# Side-chain edits in a minibinder against a LytTr domain

The target was a LytTr DNA-binding domain-containing protein from *Pedobacter hartonius*, possibly a single domain of it. Its site combined an exposed β-strand edge with a neighbouring hydrophobic surface bordered by charged residues.

Target sequence: MLDYTLDELDRRLDPDAFFRLNRQYITSFLAVRSVHNYFNGKLKVYVDPEVPSGIIVSKNRANQFKQWLNR

Starting binder, 86 residues: MKLKIPIESLEVLEEEFDVNIKDVEADVKVDEDGKVKSIDGIRFKLNGEIFNIFLGSFPVPPDMSSIEGAIEIVKEILKNVLKLLQ

The predicted pose of the binder on its target:
């Protein structure tokens, strides 16, 4: 039982489990609720806890974010 | 609930990554017995810059559901985010 708890934490707690959406905001995979196209090749991302206006991901990071989501 | 992380407990991370970490607060859900059930988000200051980590509802295992256990989980999350920010 204790080994399962540590294994679960090790699996969930690595750098690849997180993505920096922009300067101030970092998300785990679990926190992403929806992803929408936005103007000029950007993305609008909705996360938990909620940010009502969503979080904008720049054009330069959009493909990296989509690849990260499909892992 | 806001769980404030003691600044003294952050010294190892600050030394490992050569950074200054301040004002670490975690949003947690607790049950009626005061045990931590999940960690939803973490706000911290890194070298003067504010960061927000969205966790959704990161589950806290029952054997780490004390305040001290939750603090250790928050610190491990910060460690992995610091590796990402390198």
């Amino acid at each position: 039982m204790l080994d399962y708890t540590l294994d679960e934490l090790d699996r969930r707690l690595d750098p690849d489990a997180f993505f920096r959406l922009n300067r101030q905001y970092i998300t785990s995979f679990l926190a992403v609720r929806s992803v929408h196209n936005y103007f000029n090749g950007k993305l609008k991302v909705y996360v938990d806890p909620e940010v009502p206006s969503g979080i904008i991901v720049s054009k330069n990071r959009a493909n990296q974010f989509k690849q990260w989501l499909n892992r | 609930m806001k769980l404030k992380i003691p600044i003294e407990s952050l010294e190892v991370l600050e030394e490992e990554f050569d950074v200054n970490i301040k004002d670490v607060e975690a949003d947690v859900k607790v049950d009626e017995d005061g045990k931590v059930k999940s960690i939803d988000g973490i706000r911290f200051k890194l070298n003067g810059e504010i960061f927000n980590i969205f966790l959704g509802s990161f589950p806290v295992p029952p054997d780490m559901s004390s305040i001290e256990g939750a603090i250790e989980i928050v610190k491990e999350i910060l460690k992995n985010v610091l590796k990402l920010l390198q």

Every structure and binding outcome described here was predicted by computation, and none was measured.

In the starting model, binder Asn52 and Phe54 on strand 4 formed backbone hydrogen bonds with target Gln24, Ile26 and Ser28. Binder helix 2 lay across target Leu13 and Phe18, and the loop after strand 4 reached target Thr5 and Leu9. Each design was made from, and compared with, the baseline, meaning the best design up to that point.

## Ile53Leu

Ile53Leu lowered predicted affinity. Both side chains rested against target Phe18 and Ile26, although binder Asn80 lost its contact with target Asp14. The contacts explained little, but β-branched isoleucine may have suited this strand position better than leucine.

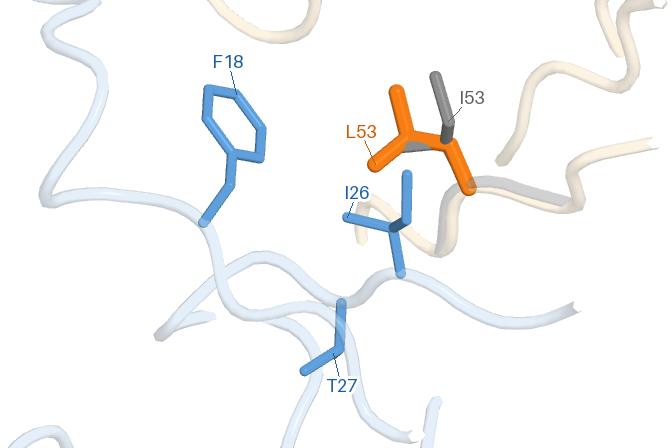
Ile53Leu beside target Phe18, Ile26 and Thr27, with the old side chain gray, the new one orange and target residues blue. These views use one predicted model apiece and draw its polar contacts as dashes; only those that persist from model to model count as bonds in the text.

## Glu49Leu/Phe51Trp/Asn80Arg/Leu84Ala

Glu49Leu/Phe51Trp/Asn80Arg/Leu84Ala produced a large predicted loss, and the binder could not be placed reliably. In the baseline, binder Glu49 formed a salt bridge with target Arg23, Phe51 lay against target Arg20, Asn80 hydrogen-bonded to the target Leu13 backbone, and Leu84 covered target Phe18 and Phe19. The missing charge, the added bulk or the shortened hydrophobic side chain could each have contributed.

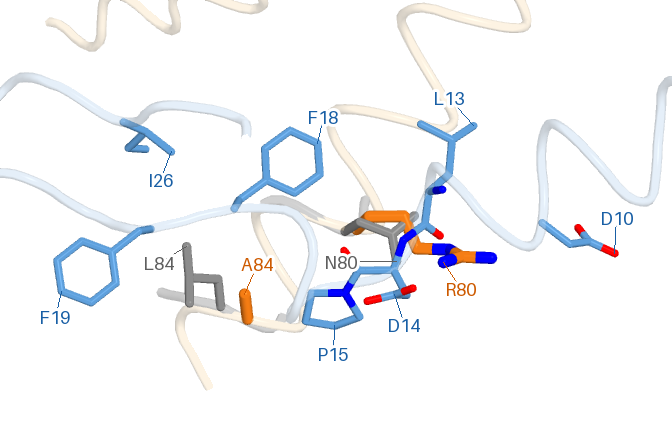
Asn80Arg and Leu84Ala, overlaid on the baseline pose, near target Leu13, Asp14, Phe18 and Phe19.

## Glu49Ala/Phe51Ile/Leu55Phe/Glu76Gln

Predicted binding was far weaker with Glu49Ala/Phe51Ile/Leu55Phe/Glu76Gln, and no dependable complex emerged. Alanine could not retain the salt bridge to target Arg23, while the other edits altered residues that had met target Arg20, Phe18 and Leu13, respectively. Their effects could not be separated.

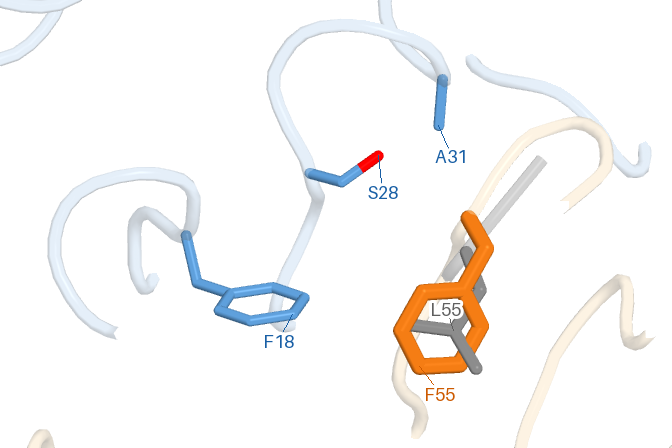
Leu55Phe with target Phe18, Ser28 and Ala31.

## Leu55Phe

On its own, Leu55Phe sharply reduced predicted affinity. The ring kept leucine's contact with target Phe18 and reached target Leu13, and its backbone bonded to target Ser28. However, binder Gly56 lost its backbone hydrogen bond with target Asp48, and binder Phe58 left target Leu13. The larger residue probably displaced the loop around it.

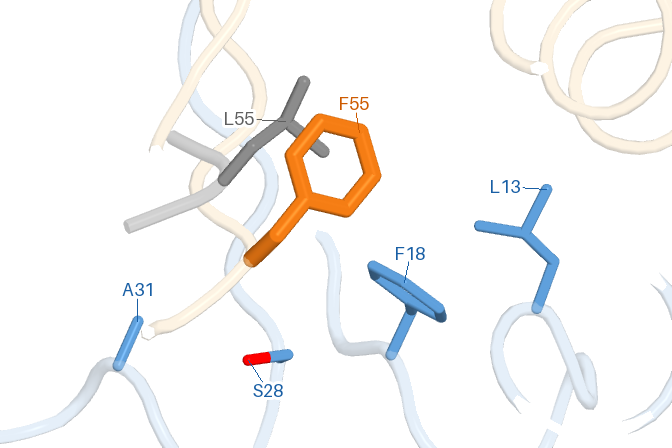
Leu55Phe among target Leu13, Phe18, Ser28 and Ala31.

## Val81Tyr

Val81Tyr caused a large predicted loss and left the binding geometry uncertain. The valine, on helix 2, had sat against target Phe18. A bulky phenol probably could not fit where the helix approached the target so closely.

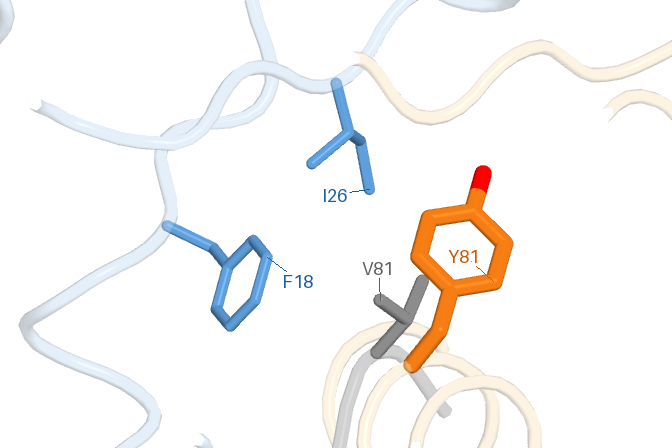
Val81Tyr beside target Phe18 and Ile26.

## Asp63Ser

Predicted affinity rose with Asp63Ser, which entered the baseline. The loop aspartate had only grazed target Thr5, whereas serine hydrogen-bonded to target Asp3. A neutral hydroxyl plausibly suited this acidic neighbour better than another carboxylate did.

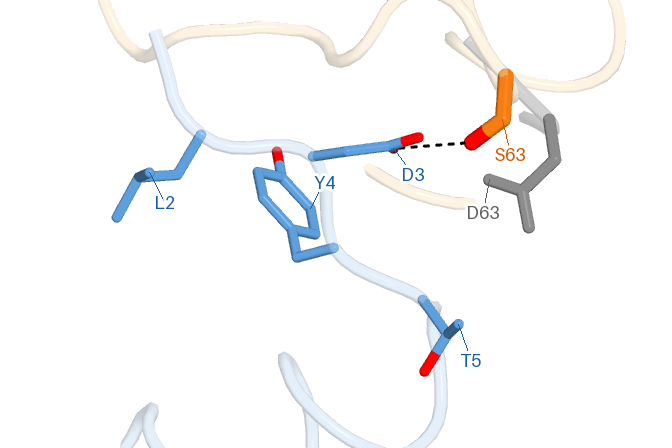
Asp63Ser near target Leu2, Asp3, Tyr4 and Thr5.

## Phe54Tyr

Phe54Tyr made predicted binding much weaker. Tyrosine retained the strand's backbone hydrogen bonds and the same neighbours, including target Tyr25, Val47, Pro49 and Ile55, so the contacts did not explain the loss. One possibility was the cost of placing an unpaired hydroxyl in largely nonpolar surroundings.

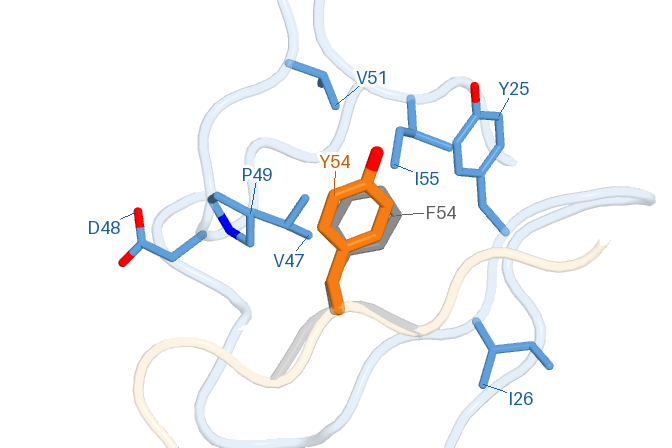
Phe54Tyr among target Tyr25, Val47, Pro49, Val51 and Ile55.

## Phe58Thr

With Phe58Thr, predicted affinity fell. The loop phenylalanine had leaned on target Leu9, while threonine merely brushed target Leu30. Binder Pro61 now met target Leu9, but binder Asn80 lost its packing against target Leu13 and Asp14. A small polar residue apparently could not replace the ring's hydrophobic coverage.

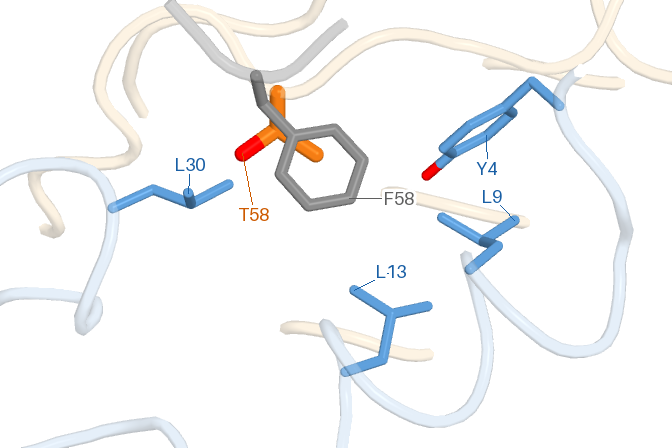
Phe58Thr with target Tyr4, Leu9, Leu13 and Leu30.

## Asp40Glu/Glu49Lys/Ile77Leu/Lys79Leu

A large predicted loss followed Asp40Glu/Glu49Lys/Ile77Leu/Lys79Leu, with no trustworthy placement of the binder. The edits removed the side chains forming salt bridges from binder Glu49 to target Arg23 and from binder Lys79 to target Asp10. They also reshaped binder residue 77, which had contacted target Phe18, and lengthened the peripheral residue 40. Repulsion between the new lysine and target Arg23 was a plausible contributor, but was not isolated.

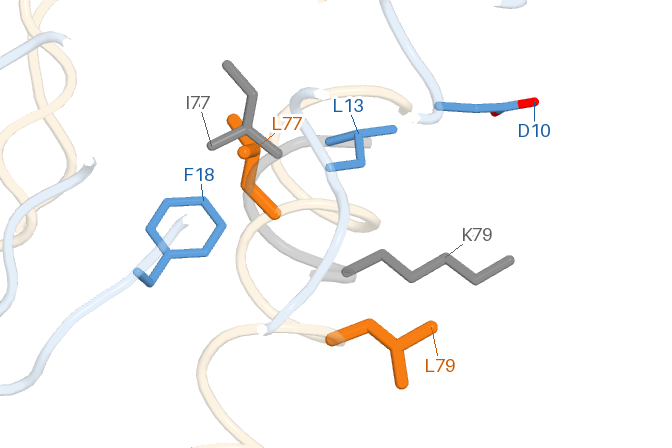
Ile77Leu and Lys79Leu near target Asp10, Leu13 and Phe18.

## Pro62Lys/Ile73Leu/Lys83Arg/Leu85Val

Predicted affinity fell steeply with Pro62Lys/Ile73Leu/Lys83Arg/Leu85Val. Unlike the proline, binder Lys62 engaged target Met1 and Asp3. On helix 2, however, Leu73 and Arg83 kept only marginal contact with target Leu9 and Pro15, and Val85 no longer reached target Ile26. Looser helix packing, or the loss of proline's rigidity, may have outweighed the new loop contacts.

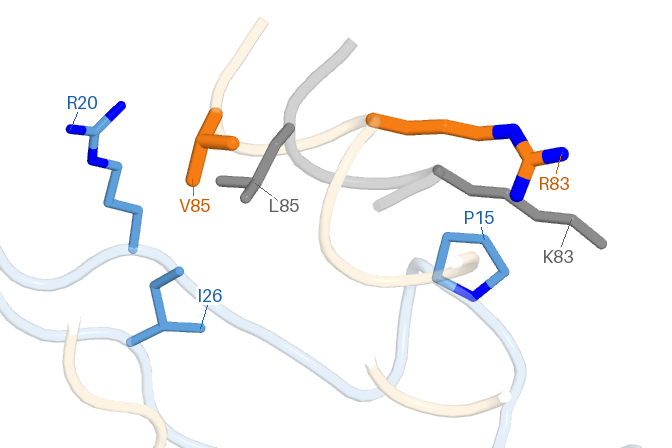
Leu85Val and Lys83Arg with target Pro15, Arg20 and Ile26.

## Phe54Val

Phe54Val gave a predicted gain and was carried forward. Valine preserved the backbone pairing with target Ile26 and Ser28 and the packing against target Thr27, Val47 and Pro49. It gave up target Tyr25, Asp48, Val51 and Ile55 and picked up target Ala31. Elsewhere, binder Asp40, Leu55 and Val81 gained contacts with target Pro49, Ser28 and Ile26, respectively. A compact, strand-favoring residue may have let the surfaces settle closer together.

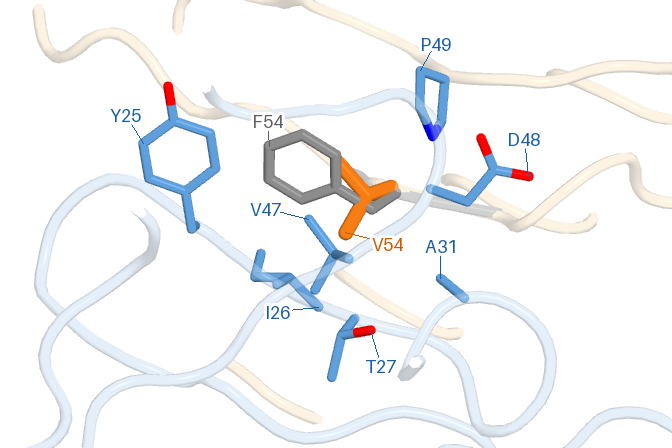
Phe54Val among target Tyr25, Thr27, Ala31, Val47 and Pro49.

## Leu55Phe/Pro61Arg/Glu76Arg/Val81Gln

Leu55Phe/Pro61Arg/Glu76Arg/Val81Gln greatly weakened predicted binding. Binder Arg61 and Arg76 formed salt bridges with target Glu8 and Asp10, the latter replacing a like-charge pairing. Yet binder Gln81 only skimmed target Phe18 and Ile26, where valine had packed, and binder Ile53 lost both contacts. The new charge pairs apparently could not offset poorer hydrophobic packing, and Leu55Phe had already been unfavorable alone.

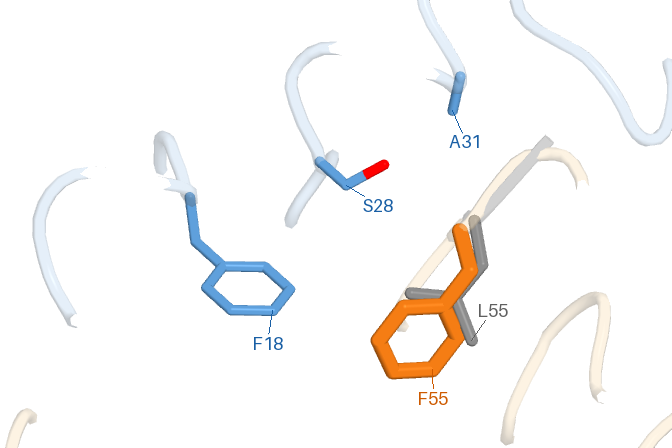
Leu55Phe next to target Phe18, Ser28 and Ala31.

## Ile50Glu

Ile50Glu left predicted affinity essentially unchanged and was not retained. Either residue made only glancing contact with target Arg23 and Gln24, and the glutamate formed no salt bridge. This strand 4 side chain seemed to contribute little to the interface.

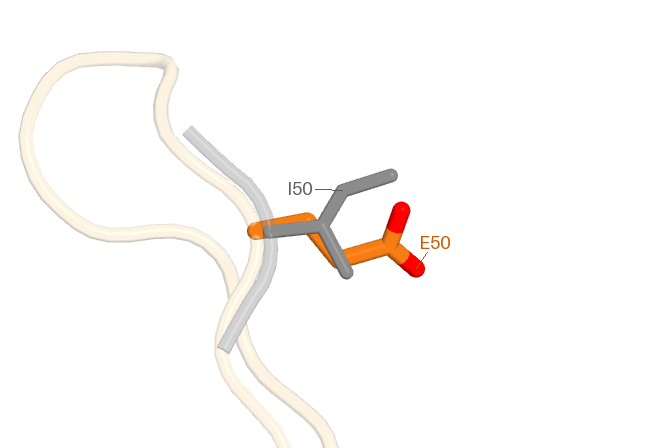
Ile50Glu, with no target residue close enough to be drawn.

## Asp33Asn

Predicted binding was about the same after Asp33Asn, so the baseline stood. Neither loop residue contacted the target consistently, which probably made the charge there unimportant.

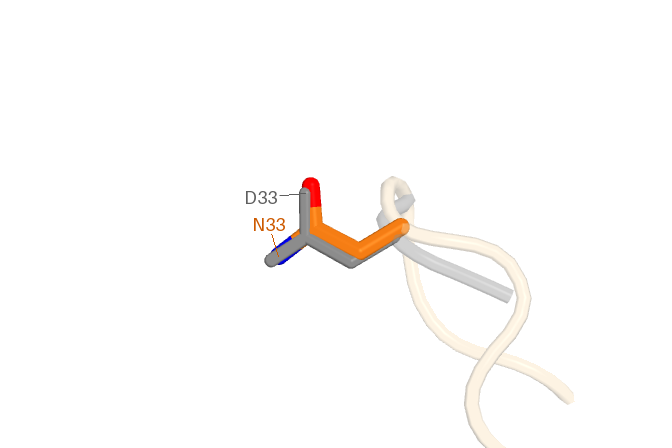
Asp33Asn, with no target residue near enough to show.

## Phe51Leu

Phe51Leu brought no clear predicted gain or loss, and the baseline was kept. Leucine exchanged the ring's contact with target Arg20 for target Gln24 and Ile26, while binder Ile53 lost its hold on target Ile26. These and other nearby shifts appeared to balance out.

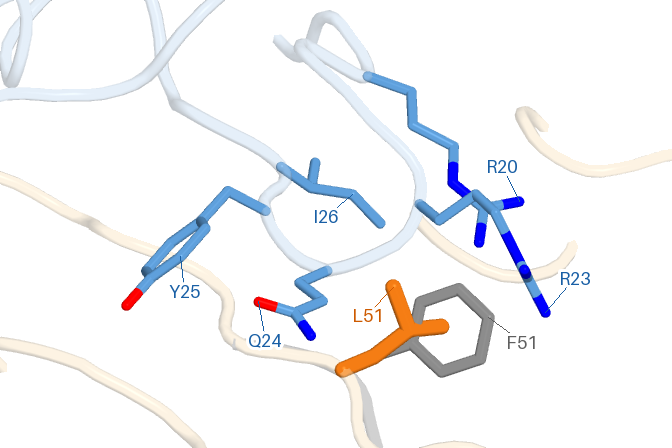
Phe51Leu beside target Arg20, Gln24 and Ile26.

## Val54Ile/Leu55Arg/Ile73Phe/Asn80Gln

Val54Ile/Leu55Arg/Ile73Phe/Asn80Gln resulted in a large predicted loss. Binder Ile54 kept the backbone pairing and reached target Tyr25, but lost target Thr27, Ala31 and Pro49. Binder Arg55 still bonded through its backbone to target Ser28 and found no salt bridge. Binder Phe73 remained on target Leu9, from which binder Phe58 withdrew, and binder Gln80 traded target Asp14 and Phe18 for Pro15. Every edit enlarged a side chain, suggesting crowding without identifying a single cause.

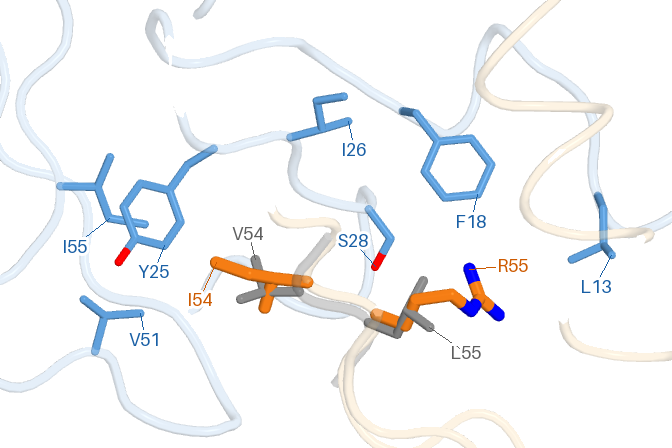
Val54Ile and Leu55Arg with target Leu13, Phe18, Tyr25, Ile26 and Ser28.

## Gly41Ser/Arg43Lys/Phe51Leu/Asn80Ser

Predicted binding was stronger with Gly41Ser/Arg43Lys/Phe51Leu/Asn80Ser, which became the baseline. On binder strand 3, Ser41 gained a contact with target Pro49, while residue 43 still had no consistent partner. Binder Leu51 again moved from target Arg20 to Gln24 and Ile26. Binder Asn80 had packed against target Leu13, Asp14 and Phe18, whereas serine hydrogen-bonded to the target Leu13 backbone and met target Pro15 and Phe18. Binder Phe58 and Pro59 also reached target Arg12. Because Phe51Leu had been neutral alone, the serines were plausible contributors, although neither was tested separately.

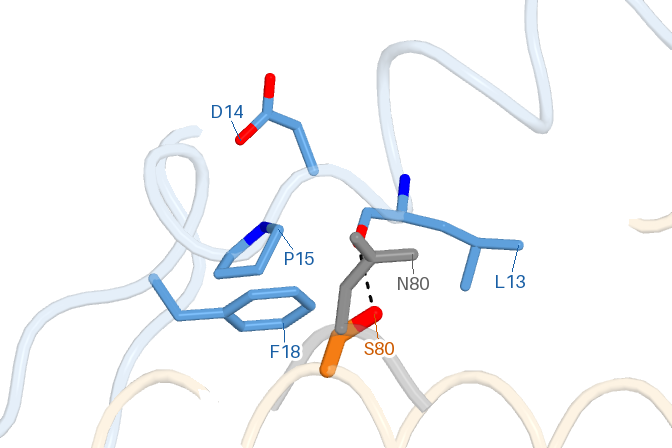
Asn80Ser beside target Leu13, Asp14, Pro15 and Phe18.

## The resulting binder

The best design carried Gly41Ser/Arg43Lys/Phe51Leu/Phe54Val/Asp63Ser/Asn80Ser. Its predicted binding was far stronger than that of the starting binder, and its interface was modelled with confidence.

Final sequence: MKLKIPIESLEVLEEEFDVNIKDVEADVKVDEDGKVKSIDSIKFKLNGEILNIVLGSFPVPPSMSSIEGAIEIVKEILKSVLKLLQ

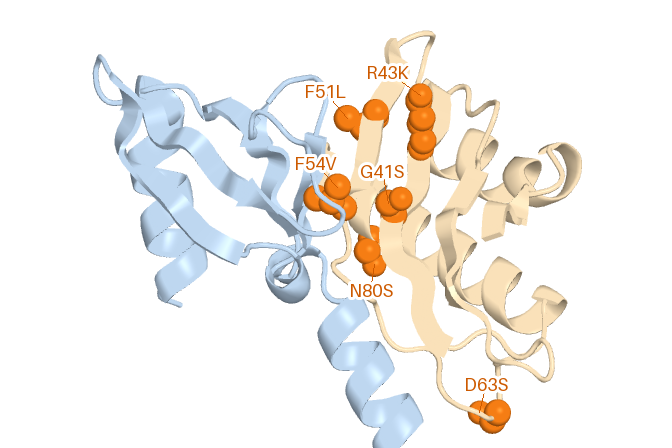
The whole final complex, with the target pale blue, the binder pale orange and side chains that differ from the start as orange spheres.

## What the predictions favored

The favored interface was built on backbone pairing of binder residues 52 and 54 with target Gln24, Ile26 and Ser28, extended by binder Gly56 to target Asp48. On the binder, the predictions preferred valine at 54, isoleucine over leucine at 53, leucine over phenylalanine at 55, and phenylalanine over threonine at 58. Position 51 accepted phenylalanine or leucine.

Aliphatic binder residues at 77, 81, 84 and 85 covered the surface around target Leu13, Phe18 and Ile26. At the margins, serine was favored at binder position 63, opposite target Asp3. Binder Ser41 and Ser80 were supported only in combination. The salt bridge from binder Glu49 to target Arg23 persisted in the best design, although its value was never isolated.

The predictions argued against tyrosine at binder positions 54 and 81, against extra bulk at 55, and against adding peripheral charged contacts at the expense of central packing. They favored compact hydrophobic side chains around an intact strand pairing, with small hydrogen-bonding residues at the rim.